The target was the Francisella pilus assembly protein PilP, possibly a single domain of it.

Target sequence: MNTKPTSLQQYPLSSFKFKGTVSQNNQIWGVVEKSMETKPIYVKEGELIGQNYGKVESITKEGIVVDEWKKDDQKRVWQKAQVVIH

Starting nanobody, numbered sequentially along the chain: EVQLVESGGGLVQPGGSLRLSCAASGYGLDNYVLGWYRQAPGKGREFVAAIFSGGGTFYADSVKGRFTISRDNSKNTVYLQMNSLRAEDTAVYYCAAELIRDPDIEYWGQGTQVTVSS

Computed backbone of the complex, before any changes:
Amino acid sequence: MNTKPTSLQQYPLSSFKFKGTVSQNNQIWGVVEKSMETKPIYVKEGELIGQNYGKVESITKEGIVVDEWKKDDQKRVWQKAQVVIH
Amino acid sequence: EVQLVESGGGLVQPGGSLRLSCAASGYGLDNYVLGWYRQAPGKGREFVAAIFSGGGTFYADSVKGRFTISRDNSKNTVYLQMNSLRAEDTAVYYCAAELIRDPDIEYWGQGTQVTVSS
């Protein structure tokens, strides 16, 4: 068994700290660290992250904007909310 | 599938410079972020610098402005130029290759000792 097959989705967004960006081949990558670890994790626009169906919307020098989806209690409507990893 | 061989470590005085090399071989190297980690005695392994196949770089805050990572595509070799060395830079330095799409897939070199001593 792989120890962390989808590690980005196994943790809440609040457990990630934004560390900066890297530009490569006309693509911007966000750099994050999970708490207590210094190993950088590289994320790109469109990537899934967090425990609430989060998807990276945009990456800037100030942080990573993530669109999350949540169900209401009736489970008929998904609502989009934005969270920023900074 | 990826093999990494470090060289260039040694003993250097504070304020000095040293250049580490990492010869990389294997299939699909362009899919890996290549980089350097270090481990001081009694400490965990910590990130130093990384370079993407297209040349993008990222540095730990503790080495920014002093260390430069670079890549020679003709030799599949990654370098770490270390300037203004300090005693706290003393460590075994490891080259690493981490698969971009699955960073849990990683390869490591054997390590090269860097000792900064007055």

None of these binders was made or assayed; all structures and binding effects are predictions.

With the first candidate, F52→L and G56→S, predicted binding suffered. In CDR2, F52 had packed against target V22, Q24, W29 and Y42, while G56 grazed V22, S23 and Q24. The variant could not be placed reliably, perhaps because leucine lacks the broad ring that spanned this partly aromatic patch.

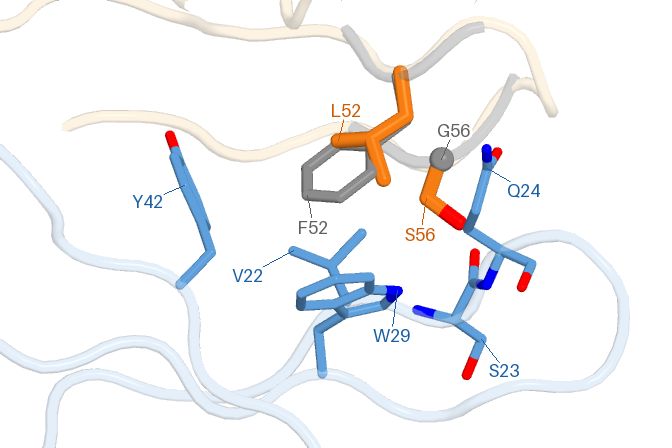
F52→L and G56→S laid onto the earlier pose near target V22, Q24, W29 and Y42, with old side chains gray, new ones orange and target residues blue. Throughout, dashed lines are the polar contacts of just the one model drawn; the text goes by what most predictions agree on, which may be fewer bonds.

Against the incumbent, still the starting design, S53→T with F58→K likely lost by a wide margin. S53 had only brushed target Q24, but F58 had rested on target K19, V22 and V31. No dependable pose emerged; a lysine facing K19 and valines seems a poor match.

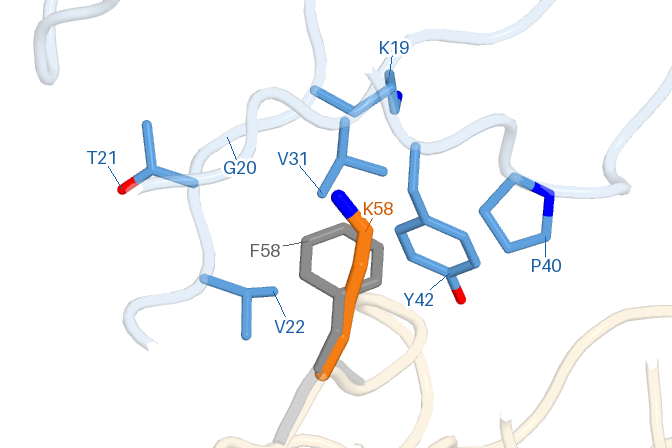
F58→K laid onto the earlier pose near target K19, V22 and V31.

Modelling F52→H with G55→P gave severely impaired binding and no trustworthy pose. Histidine put a smaller, polar ring against the target's W29 patch, and proline constrained a backbone that had hydrogen-bonded to target Q24. Either could have been responsible.

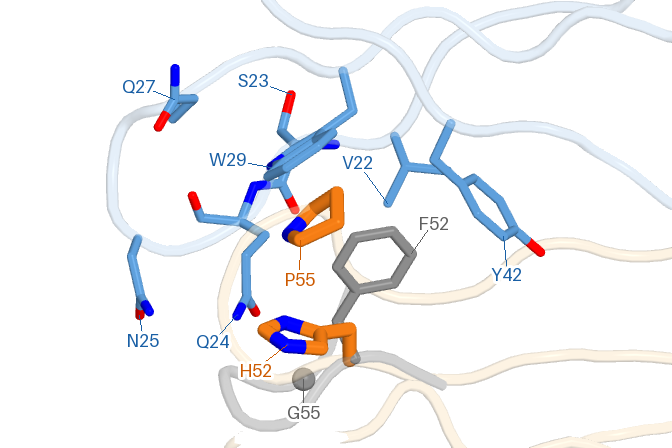
F52→H and G55→P laid onto the earlier pose near target Q24, W29 and Y42.

In the G55→R, F58→H variant, the predicted hold on the target was stronger. R55 only skimmed target Q24, where glycine had made a backbone hydrogen bond. H58 kept target K19 and V31 and exchanged V22 for P40. A polar ring may suit this mixed surface, though neither mutation could be credited alone. The pair became the incumbent.

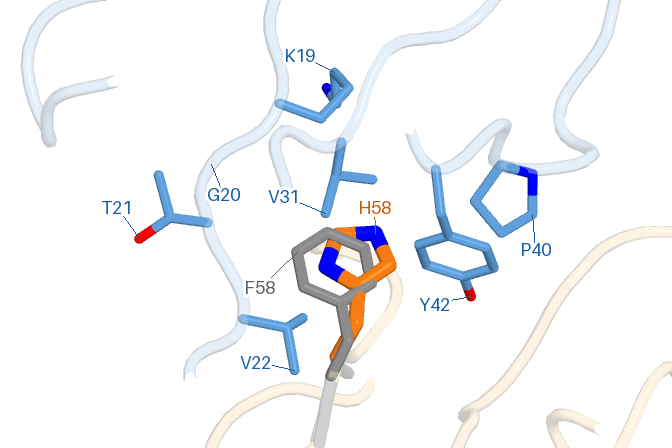
F58→H beside target K19, V22, V31 and P40.

With V33→L and H58→M, predicted binding suffered badly, and the model settled on no pose. V33 in CDR1 had packed on target Y42, where leucine may have been too long. Methionine removed the ring lying against target K19, V31 and P40.

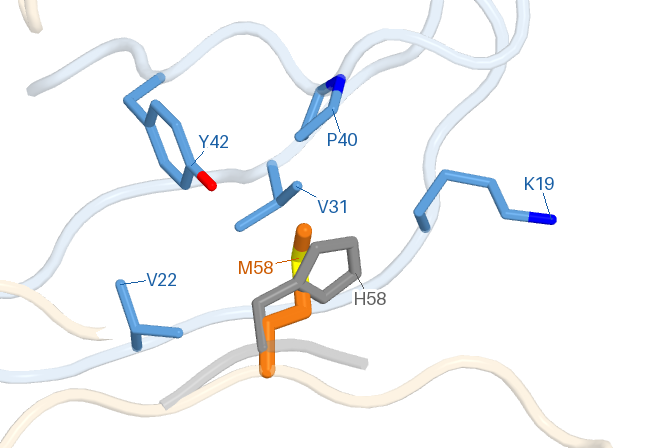
H58→M near target K19, V31 and P40.

Against the incumbent, F52→M with G56→Y likely lost heavily. The placement was too uncertain to read, but a flexible chain had replaced the ring on target W29 and Y42, and tyrosine may have crowded target V22, S23 and Q24.

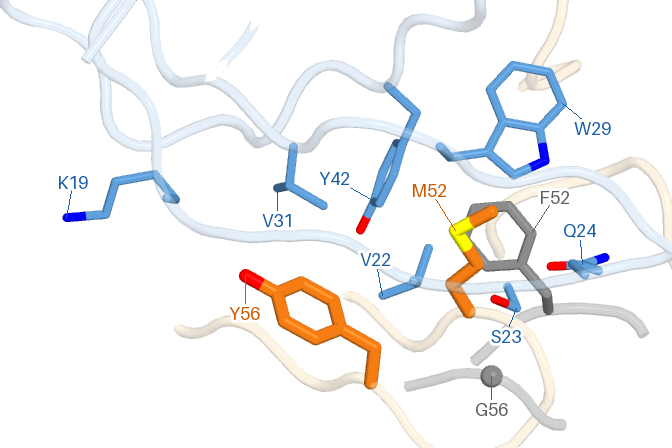
F52→M and G56→Y near target V22, S23, Q24, W29 and Y42.

For G54→E with P103→A, the model indicated impaired binding and a shifted pose. G54's backbone had bonded to target Q24; E54 instead lay along S23, Q24 and N25 and bonded to the N25 and N26 backbone. The binder's D30, Y32 and S53 gained backbone bonds to Q24. In CDR3, however, A103 lost proline's backbone bond to target K39. The binder's E106 also lost its salt bridge to K39, V33 left target Y42, and F52 left target W29. The new polar contacts apparently did not repay these losses.

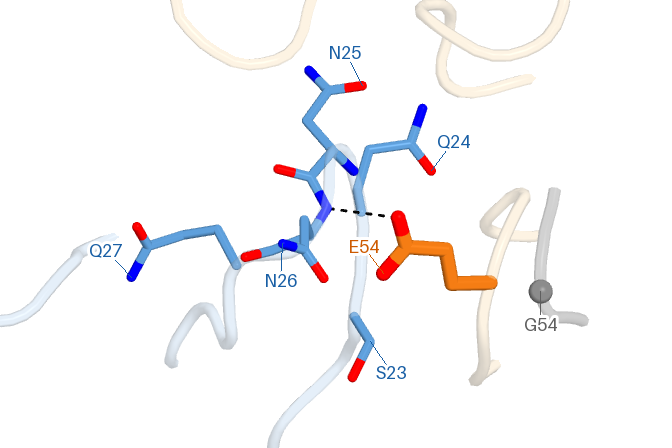
G54→E near target S23, Q24, N25 and N26, with the old binder laid onto the new pose.

In the S53→E, R55→S variant, the computed hold was weaker. Both positions still only grazed target Q24, with E53 also brushing N25, so the contacts did not explain the decline.

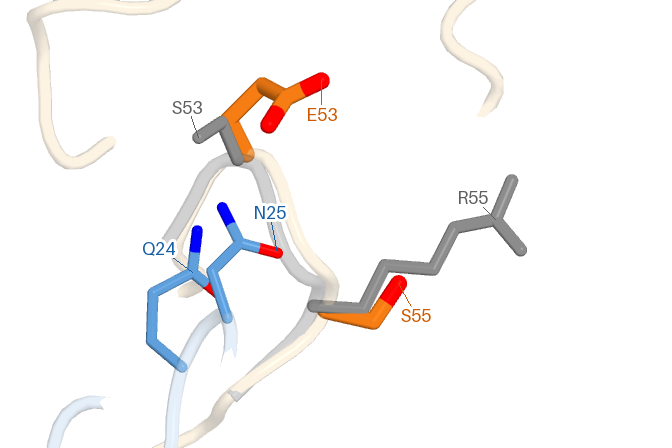
S53→E and R55→S near target Q24 and N25.

With R101→G and P103→M, predicted binding improved. R101 had made no lasting contact, whereas G101 lightly touched target I41 and Y42. M103 gave up proline's backbone bond to target K39 but reached L8, Y11, K34 and I41, a largely nonpolar patch that plausibly suits a long, flexible side chain. Target K39 lost its salt bridge with the binder's E106 but gained a backbone bond from D102 and packing from I105. Both mutations were carried forward.

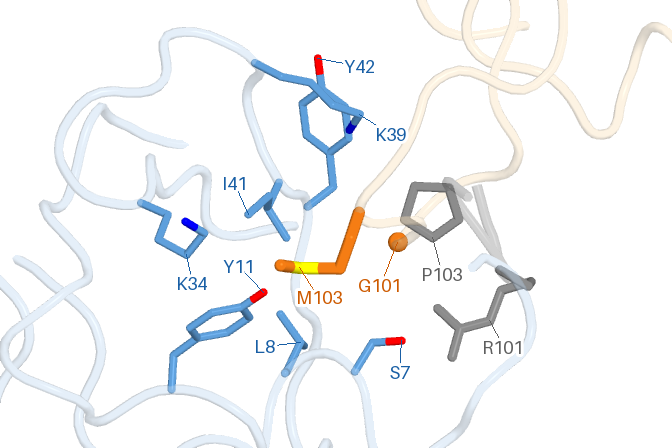
R101→G and P103→M near target L8, Y11, K34, I41 and Y42, with the old binder laid onto the new pose.

Against this new incumbent, F52→P with I100→V likely lost by a long way, leaving no credible pose. Both original residues had packed on target W29, so shrinking them together probably left that ring poorly covered.

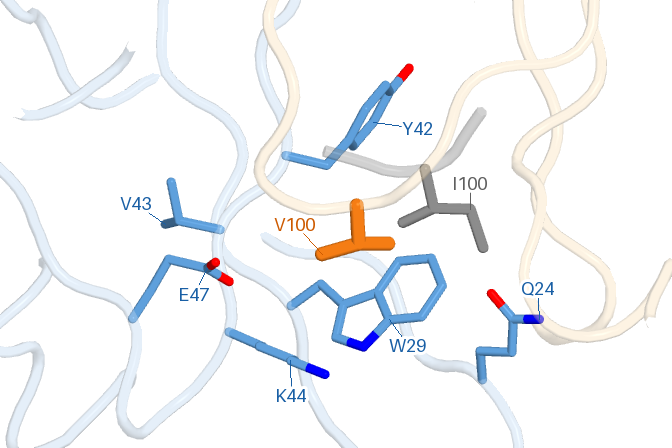
I100→V near target Q24, W29 and Y42.

The prediction for H58→M with I100→G was greatly impaired binding, again without a reliable pose. Glycine removed a side chain from target W29, and methionine once more replaced the ring on target V31 and P40. H58→M had now featured in two large losses, though never alone.

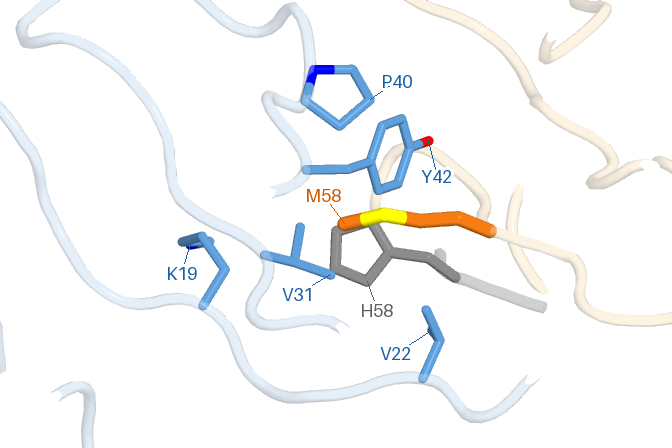
H58→M near target K19, V31 and P40.

In the E98→Q, M103→F variant, the modelled hold was weaker. Q98 stayed on target Y42 but lost the salt bridge to K39, which the binder's D104 took up. F103 retained target Y11 and I41 and replaced D102 as backbone partner to K39, but no longer reached L8 or K34. The binder's H58 also left target K19. A rigid ring may follow the L8 patch less well than methionine.

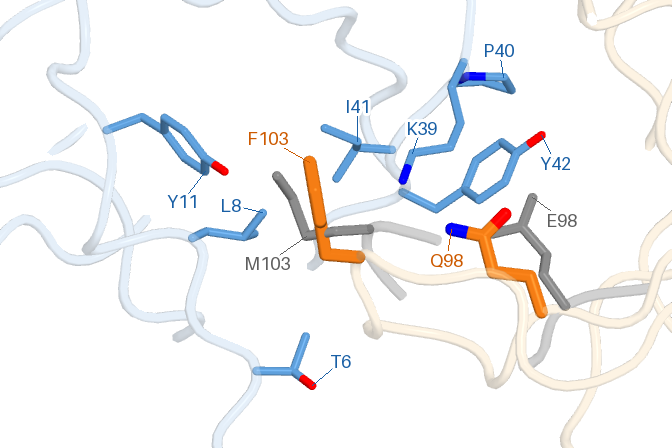
E98→Q and M103→F near target L8, Y11, K39, I41 and Y42.

With S53→V alone, predicted binding suffered severely. Valine, like serine, scarcely touched target Q24. Elsewhere, the binder's H58 left target K19, and D102 and I105 left K39, although E106 regained its salt bridge. The damage therefore looked indirect, perhaps from a branched side chain reshaping CDR2.

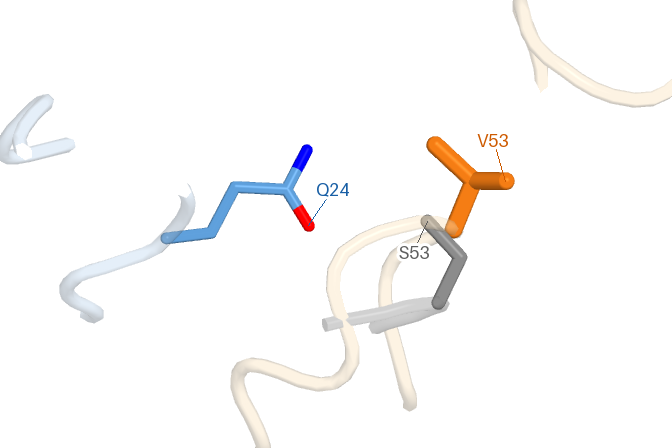
S53→V beside target Q24.

Against the incumbent, F52→N with G54→L likely lost by a large margin and could not be positioned with confidence. Asparagine offered little nonpolar surface to target V22, W29 and Y42, and leucine added bulk where glycine's backbone had bonded to target Q24.

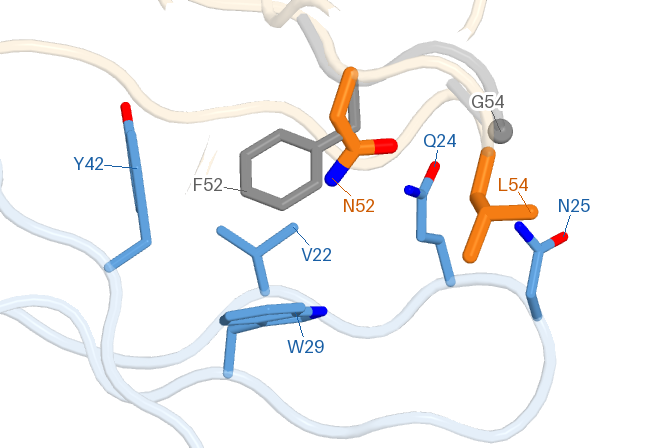
F52→N and G54→L laid onto the earlier pose near target V22, Q24, W29 and Y42.

Modelling G56→S with D102→E gave essentially unaltered binding. S56 went beyond glycine's light touch, packing on target V22 and S23 and bonding to the S23 backbone, while E102 kept the backbone bond to K39. The binder's S53 engaged target Q24 and N25, but V33 left target Y42, F47 left T38, and F52 left W29. Gains and losses seemed to cancel, and the incumbent stayed. This tolerance of S56 pointed to F52→L as the likelier problem in the first candidate.

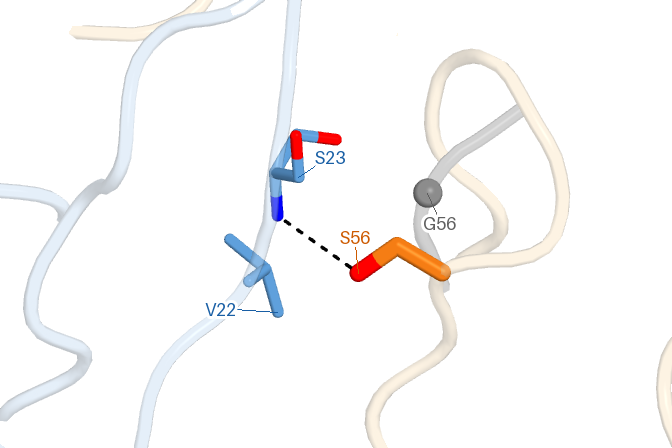
G56→S beside target V22 and S23.

In the I100→P variant, the predicted hold was stronger. Proline packed on target W29 as isoleucine had, and the neighbouring G101 gained a backbone-to-backbone hydrogen bond with target Y42. Proline probably steadied CDR3 in a shape that presented this bond. It joined the incumbent.

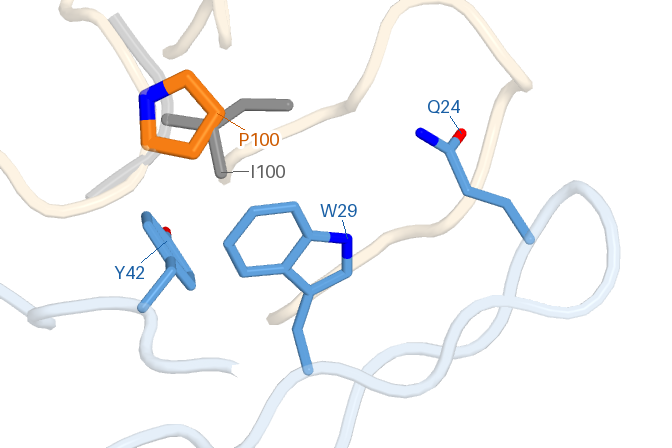
I100→P near target W29 and Y42.

With H58→Y and E98→Q, predicted binding was about the same. Y58 kept target V31 and P40 but lost K19. Q98 remained on target Y42 and traded the K39 salt bridge for a bond to the P40 backbone. The binder's D104 supplied a replacement bridge, M103 took over D102's backbone bond to K39, and F47 lost target T38. These exchanges apparently balanced, and neither mutation was kept.

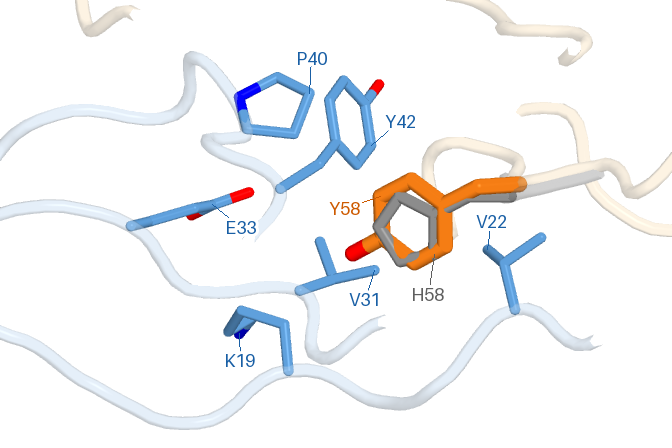
H58→Y near target K19, V31 and P40.

The best design thus carried G55→R, F58→H, I100→P, R101→G and P103→M. Its predicted binding was far better than the start's, with moderate confidence in the interface.

Final sequence: EVQLVESGGGLVQPGGSLRLSCAASGYGLDNYVLGWYRQAPGKGREFVAAIFSGRGTHYADSVKGRFTISRDNSKNTVYLQMNSLRAEDTAVYYCAAELPGDMDIEYWGQGTQVTVSS

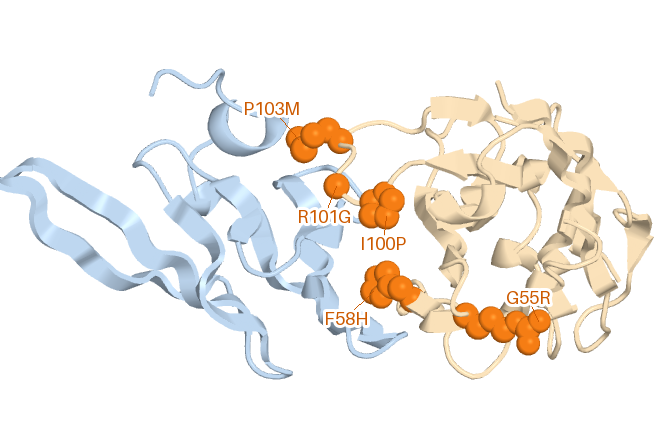
The final complex, with the target pale blue, the binder pale orange and side chains differing from the start as orange spheres.

The predictions favored nonpolar cover for target V22, W29 and Y42, supplied by the binder's F52 with V33 and P100 alongside. Every candidate replacing F52 lost, although each carried a second mutation. Binder position 58 preferred a ring against target V31 and P40, with histidine or tyrosine serving and lysine or methionine appearing only in heavy losses. Near target Q24, the best design used backbone bonds from G54 and R55, and the predictions argued against enlarging positions 53 and 54 or putting a bulky residue at 56.

In CDR3, they favored proline at 100, glycine at 101 bonding to target Y42, and a flexible, nonpolar methionine at 103 reaching target L8, Y11, K34 and I41. Target K39 was held by the binder's E98 salt bridge, D102 backbone and packing from Y37 and I105, with framework F47 on neighbouring T38 and P40. The acidic partner for K39 seemed able to vary, but extra hydrogen bonds brought no predicted gain when packing on target W29 and Y42 was given up for them.